# A helical minibinder against single-stranded DNA-binding protein

The target is single-stranded DNA-binding protein.

Target sequence: MNKVFMIGNLTKDPDLRSTGNGVSVCSFRIAVNRRFPNQAGERVSDFFDVVAWRQLADVCGKYLAKGRKVAVVGELQTRTYDAKDGTKRYVTEIIADDVEFLTPRNQDGGDGGFGGGYGGGRHQAPAAPAADGFADIEDDELPF

Starting binder: KTEEEIIKFYNEMKNAMDKAYDDAREEIADENGLTDDEIEEMMDEAYDEMWDAFFEVFDEFVDD

Backbone model:
């Protein structure tokens, strides 16, 4: 059994690419805060790479941007390559089965191309937290 | 191409890209007393170019 569920914020705008054949792939990285501070009392984030394919990729590329909060459901996959010095390098990615957009968009109203889908039928939950409230993740904090 | 073949090729391409990135970073780090910030800026530009080139190969594979 290989299943993960994570909630985090995008560290950069997503990278959506589409082929001439219509296959789409979208990649992005999320920052997930640990539940407890480290021994020095500091908040620590973990970073996870996410890959989405086909329709989910198109939706992610359309609705996601740096700082947006998402829930990702998927599975972990690893790939390996040989480094120049002969050591193996391991990359672990989340292959997304589903992505839920947790950034409130119900008042933005947009052209319907951006984030409008979930807010359409709900009137009573105008979420107030600004999505950029998670923008305290700086570029130099991104491990690569 | 089947979905499985497309995904497999994408992953192989990403491995090649990551290896090329590592090799390039190592080579730049050996030169000229560059600061860590200068190296990162150069690598950011190189990464974008490598990704664009690798995706062109992927696009041709999928279209075939």
């Amino acid at each position: 059994m290989n299943k993960v569920f994570m909630i985090g914020n995008l560290t950069k705008d997503p990278d959506l690419r589409s082929t001439g054949n219509g296959v789409s792939v979208c990649s992005f990285r999320i920052a997930v805060n640990r539940r407890f501070p480290n021994q020095a009392g500091e908040r620590v984030s973990d970073f996870f790479d996410v890959v989405a394919w086909r329709q989910l990729a198109d939706v992610c590329g359309k609705y996601l941007a740096k700082g947006r909060k998402v829930a990702v459901v998927g599975e972990l996959q690893t790939r390996t390559y040989d480094a120049k010095d002969g050591t193996k390098r391991y990359v672990t990615e989340i292959i997304a089965d589903d992505v839920e957009f947790l950034t409130p968009r119900n008042q933005d109203g947009g052209d319907g191309g951006f984030g409008g889908g979930y807010g359409g039928g709900r009137h009573q939950a105008p979420a107030a937290p600004a999505a950029d409230g998670f923008a305290d993740i700086e570029d130099d904090e991104l491990p690569f | 191409k089947t979905e499985e073949e497309i995904i497999k090729f994408y992953n192989e391409m990403k491995n090649a890209m990551d290896k090329a990135y590592d090799d390039a970073r190592e080579e730049i780090a050996d030169e000229n007393g560059l600061t860590d910030d200068e190296i990162e800026e150069m690598m950011d530009e190189a990464y974008d170019e490598m990704w664009d080139a690798f995706f062109e190969v992927f696009d041709e594979f999928v279209d075939d």

All structures and outcomes described here come from computation, and none reflects a measured affinity.

## The two helices on the target's strands

The first variant, I7Q/K14R/A16K, was a better predicted binder and became the working design. Q7 lay against target W53, as the isoleucine had, and K16 made no steady contact. R14 stayed beside the like-charged target R79 but added a hydrogen bond there through backbone and a salt bridge to target E93. Arginine's broad guanidinium group may explain the gain, though it was not tested alone.

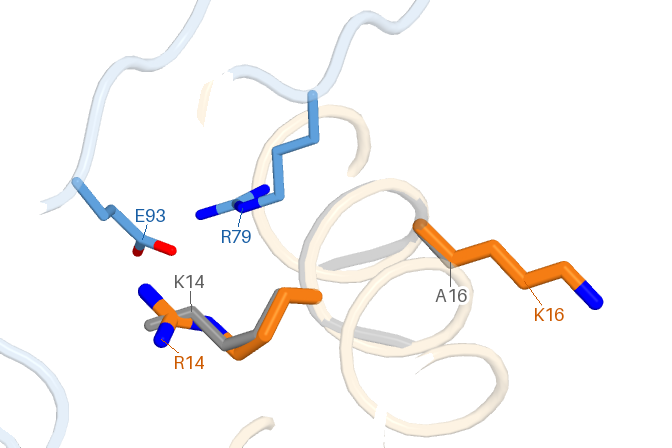
K14R and A16K with target R79 and E93, showing old side chains in gray, new ones in orange and target residues in blue. Throughout, dashed lines are the polar contacts of just the one model drawn; a bond that most other predictions lack is treated as absent in the text.

Y10M/D23W/D52E gave a far poorer predicted binder, with no reliable placement on the target. Binder Y10 had covered target V25 and W53, D23 had touched target K84, and D52 had paired with target R17. A flexible methionine may be a poor substitute for the tyrosine ring, but any of the three could be responsible.

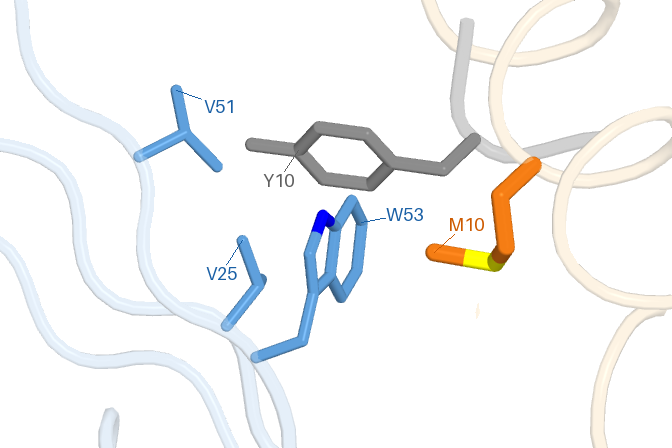
Y10M beside target V25, V51 and W53.

With D44E/E45V/E49R/W51Y came a better predicted binder, and all four mutations were kept. The longer E44 reached a salt bridge with target K12, while V45 and R49 had no steady partners. Y51 still rested on target D15 and R17, without the tryptophan's hydrogen bond to D15, so that bond seemed dispensable.

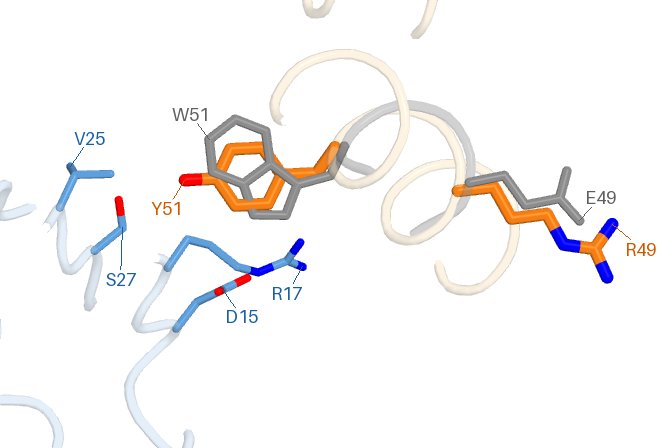
W51Y and E49R, with target D15, R17, V25 and S27.

Q7I/D18H/Y51W made a far poorer predicted binder that could not be positioned with confidence. I7 and W51 merely restored starting residues, so suspicion fell on H18. The aspartate there had lain against target Y81 and formed a salt bridge with target R79, which a mostly neutral histidine could not reproduce.

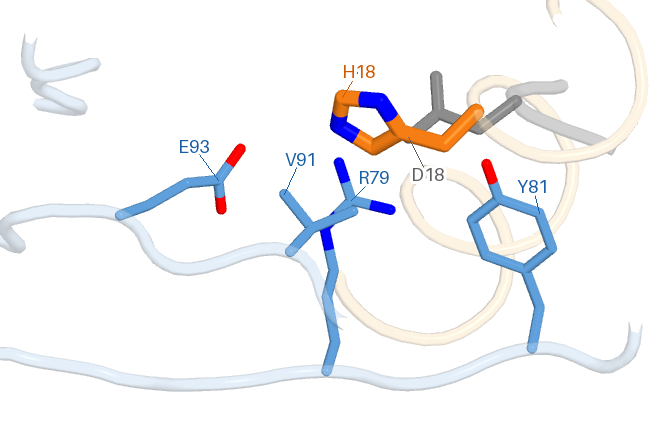
D18H overlaid on the working design's pose, with target R79, Y81, V91 and E93.

N15F/F55H was a far poorer predicted binder, again without a trustworthy pose. Binder N15 had hydrogen-bonded to target R79 and the T80 backbone, which a phenylalanine side chain cannot do. F55 had spread over target R17, S18, T19 and V25, where histidine would offer a smaller, more polar ring. Either loss could have mattered.

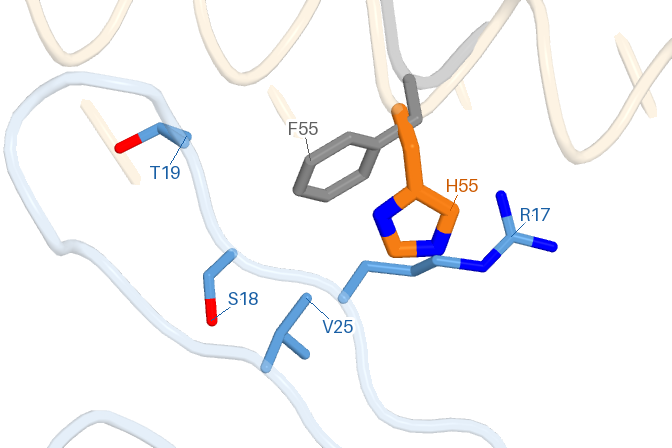
F55H overlaid on the working design's pose, with target R17, S18, T19 and V25.

## The R54 edge and the R79–Y81 strand

E3Q/M42R produced a better predicted binder and was carried forward. Q3 stayed against target R54, exchanging a salt bridge for a hydrogen bond, so a neutral amide apparently sufficed at this edge. R42, like the methionine, had no steady partner, and binder N11 lost a hydrogen bond to target Q77. These contacts do not readily explain the gain.

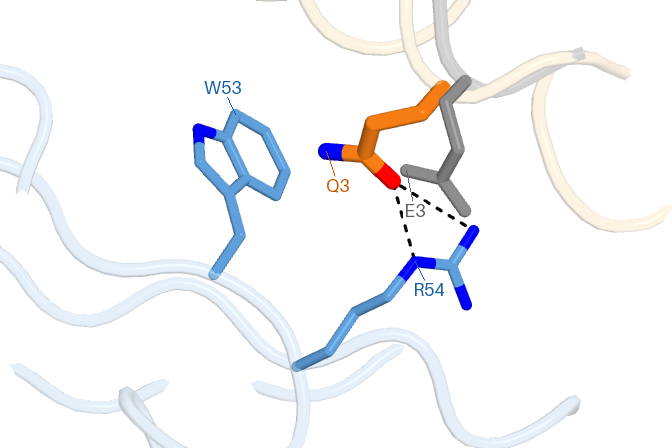
E3Q beside target W53 and R54.

The variant Q3W/N15D/D22V was a far poorer predicted binder. W3 lay on target W53 and R54 but lost the hydrogen bond, and binder I6 left target V23 and W53. Binder D15 gained a salt bridge to target R79 while giving up the T80 backbone and Y81. V22 only grazed Y81, where the aspartate had hydrogen-bonded to it and paired with target R89. The new charge pair apparently could not offset these losses.

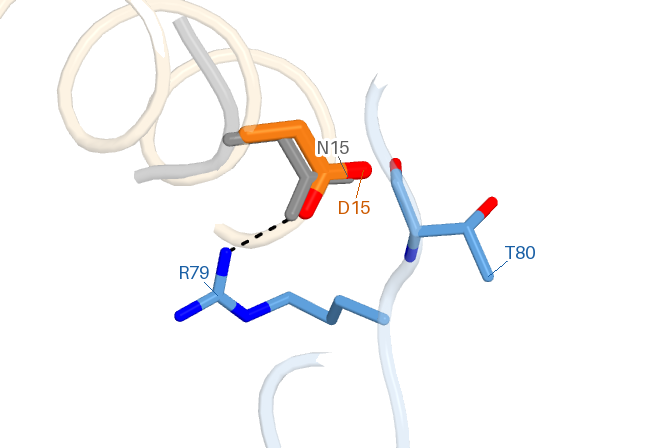
N15D with target R79 and T80, the earlier binder superimposed on the new pose.

## The T19 turn and the first helix

F55L/D59E yielded a far poorer predicted binder in a shifted pose. Of the target residues that F55 had covered, L55 kept only R17. E59 touched target T19 and N21 but lost the aspartate's hydrogen bond to the G20 backbone. Leucine probably could not span the surface that the flat ring had.

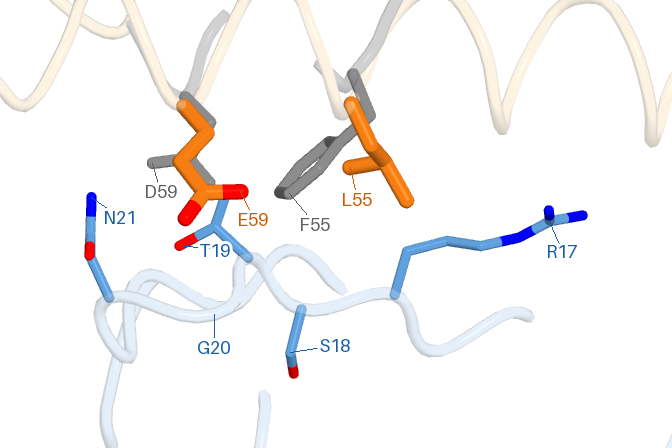
F55L and D59E with target R17 through N21, the earlier binder superimposed on the new pose.

K19I/D59L, too, was a far poorer predicted binder. Binder I19 still met target Y81, and L59 still met target T19. The bond from position 59 to the target G20 backbone disappeared, although binder D63 picked up hydrogen bonds to T19 and G20. Binder D23 also left target K84. Such modest changes hardly account for so large a drop.

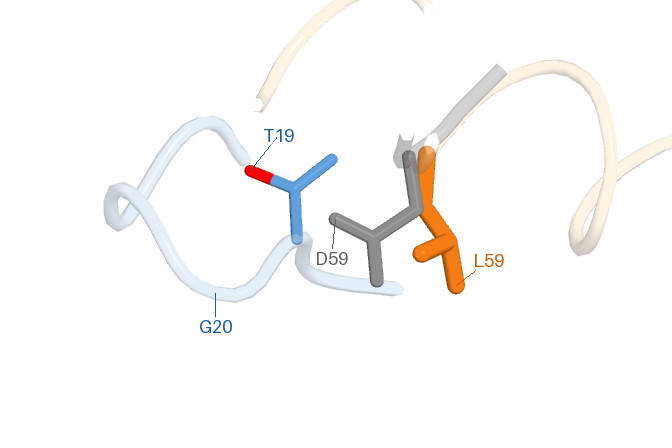
D59L beside target T19 and G20.

Q7W/N15M came out a poorer predicted binder. W7 remained on target W53, and M15 touched target T80 and Y81 without the asparagine's hydrogen bonds. The pose moved, taking binder I6, Y10 and N11 off target V23, V25 and R79, respectively. Binder M13 and M17 found F144 at the target's C-terminus, but that apparently did not compensate.

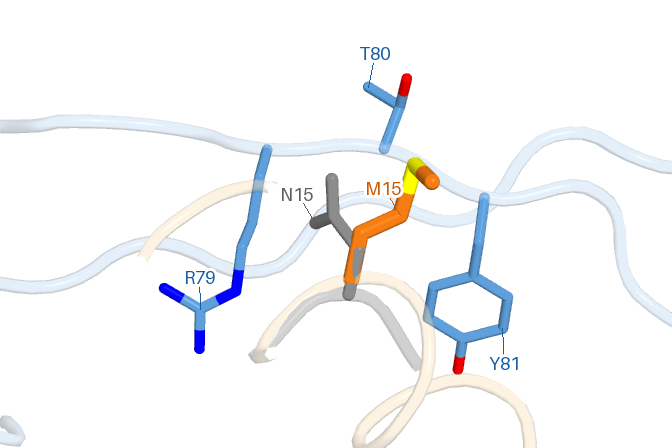
N15M with target R79, T80 and Y81, the earlier binder superimposed on the new pose.

For Q7N/Y10E the result was a far poorer predicted binder with no dependable binding mode. Both original side chains had leaned on target W53, and Y10 on target V25 too. Shortening one and replacing the other with a carboxylate would plausibly leave this hydrophobic patch poorly covered.

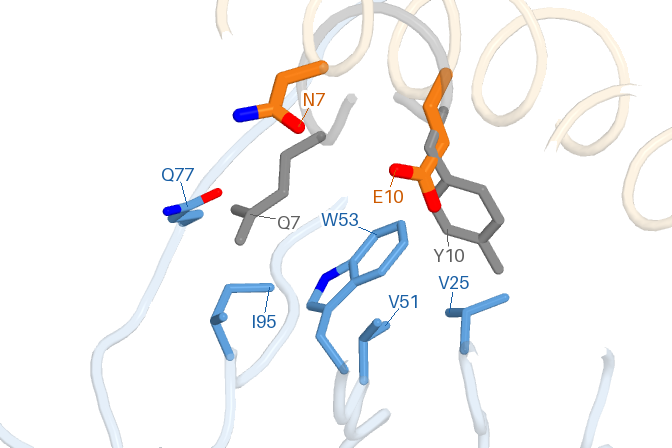
Y10E and Q7N overlaid on the working design's pose, with target V25, V51, W53, Q77 and I95.

N15D/D22I was a far poorer predicted binder. Binder D15 again paired with target R79 at the expense of T80 and Y81, while I22 scarcely reached Y81 and could not pair with target R89. The drop thus recurred without Q3W, implicating position 15, position 22 or both.

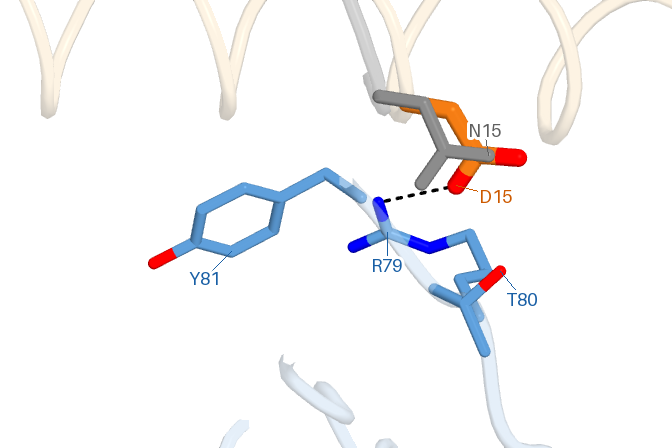
N15D beside target R79, T80 and Y81.

F55L/D59Q also gave a far poorer predicted binder. L55 again retained only target R17, and Q59 touched target T19 without bonding to G20. As the pose shifted, binder Q7 made new contacts, but binder R14 lost its salt bridge to target E93. A similar result with a neutral residue at 59 strengthened the case for the ring at 55.

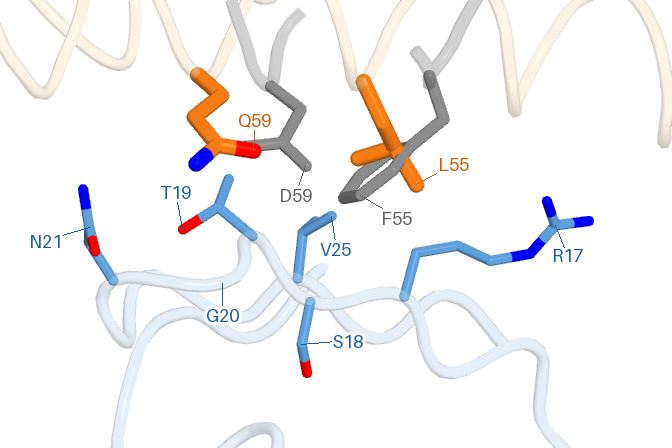
F55L and D59Q, with target R17 through N21 and V25.

N15S/D59L was a comparable predicted binder, and the working design stayed as it was. S15 kept the hydrogen bond to the target T80 backbone, and L59 rested on target T19. In a shifted pose, binder K19 bonded to the target D82 backbone and binder E27 paired with target K84, while binder Y10 left target V25. Leucine at 59 could therefore be tolerated, casting suspicion on K19I in the earlier pairing. Serine was also the only replacement at 15 seen to keep the T80 bond, which hints at that bond's value.

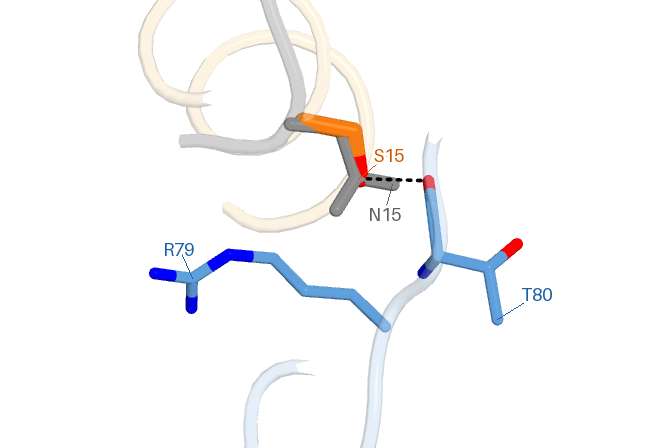
N15S with target R79 and T80, the earlier binder superimposed on the new pose.

## The W53 patch and the C-terminal tail

Y10A/F58L was a far poorer predicted binder, and no convincing complex emerged. Binder Y10 and F58 had met target W53 from separate helices, with F58 also touching target T19. Removing both rings probably stripped away much of the hydrophobic contact there.

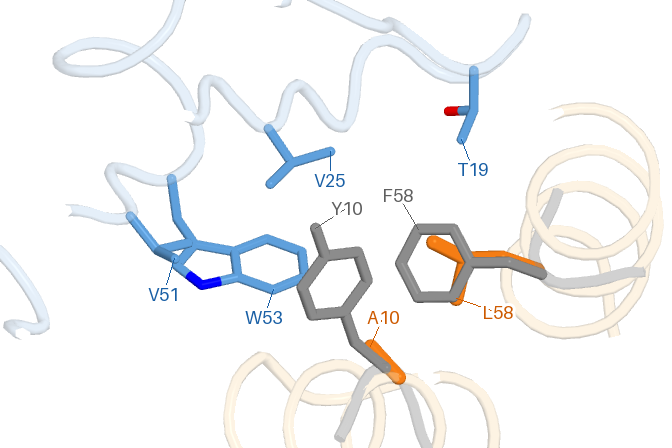
Y10A and F58L, with target T19, V25, V51 and W53.

F54M/D59S proved a better predicted binder and became the working design. S59 touched target T19 without the G20 bond. Binder F54 had lacked a steady partner, but in the shifted pose M54 met target F144, as did binder M13 and M17, and binder A20 lay against target P143. Flexible methionines may cradle the terminal phenylalanine well, though neither mutation was tested alone.

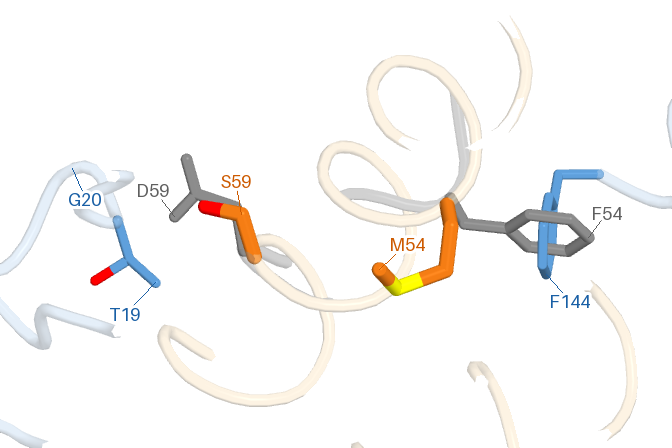
D59S and F54M with target T19, G20 and F144, the earlier binder superimposed on the new pose.

A20F/E44L turned out a far poorer predicted binder. F20 lost the alanine's contact with target P143, and L44 lost the glutamate's faint touch on target P126. The pose shifted, and binder M13 and M17 let go of target F144. A bulky ring at 20 may have left the tail too little room.

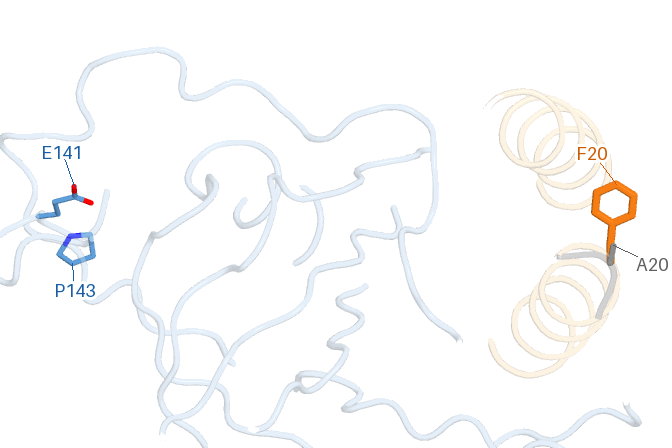
A20F with target E141 and P143.

Y10I/F58L gave a far poorer predicted binder whose placement was uncertain. Isoleucine retained more hydrophobic bulk than alanine had, yet this pairing fared similarly. Target W53 may prefer aromatic neighbours, although the shared F58L prevents separating the two positions.

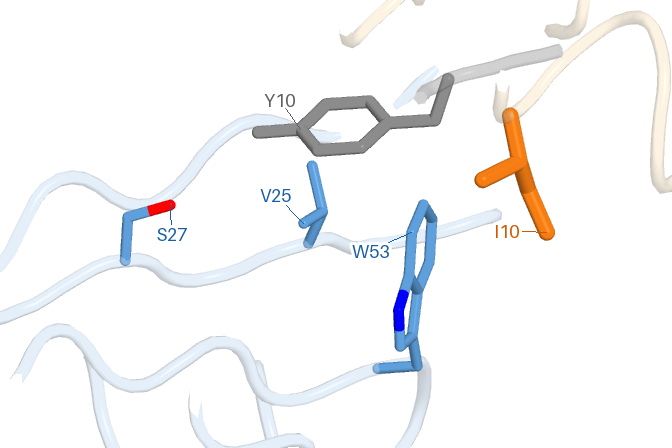
Y10I overlaid on the working design's pose, with target V25, S27 and W53.

I28F/E44Q/V45M/V62F was a far poorer predicted binder. Position 28 made no steady contact before or after, and Q44 only brushed target K12. M45 lost the valine's contacts with target A131 and A135, while F62 gave up target T19 and V23 and just grazed N21. The pose moved, and binder M17 and A20 lost the tail. Compact valines may suit these sites better than larger side chains.

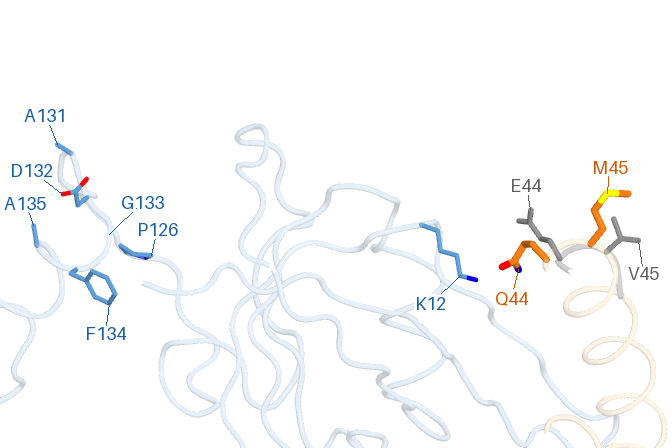
E44Q and V45M, with target K12, P126 and A131 through A135.

## What the target wants

The best design combined I7Q/K14R/A16K, D44E/E45V/E49R/W51Y, E3Q/M42R and F54M/D59S. It was a far better predicted binder than the start, with a confidently modelled interface.

Final binder: KTQEEIQKFYNEMRNKMDKAYDDAREEIADENGLTDDEIEERMEVAYDRMYDAMFEVFSEFVDD

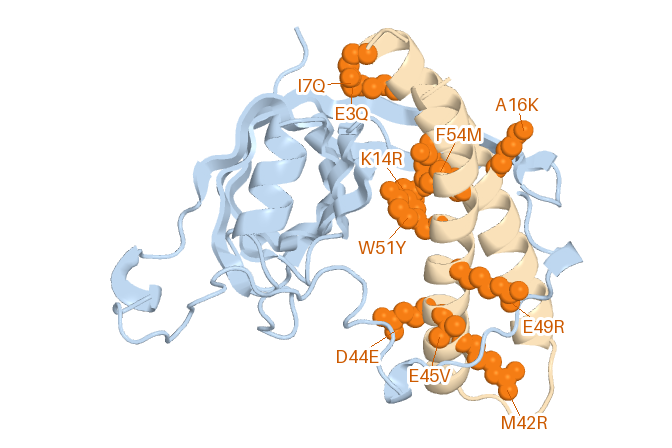
The final complex, with the target in pale blue, the binder in pale orange and side chains that differ from the start as orange spheres.

Because mutations always came in groups, preferences at single positions remain inferences. The predictions favor aromatic rings at binder positions 10 and 58 around target W53, and at 55 across target R17, S18, T19 and V25. Every variant that replaced one of these was a far poorer predicted binder.

Along target R79 to Y81, they favor a small, neutral hydrogen-bonding residue at binder position 15, aspartates at 18 and 22, and retaining lysine at 19. Near the target's T19 turn, binder D52 pairs with target R17, V62 fits against target T19 and V23, and D63 bonds to the backbone. Binder position 59 need not be acidic, and glutamine at 3 suits target R54.

For the tail, the predictions favor binder methionines at 13, 17 and 54 around target F144, alanine at 20 against target P143, valine at 45 by target A131 and A135, and arginine at 49 to pair with target D139. The changes to avoid are shrinking the aromatic rings, making the polar residues facing target R79 and Y81 hydrophobic, and adding bulk at binder positions 20, 45 and 62.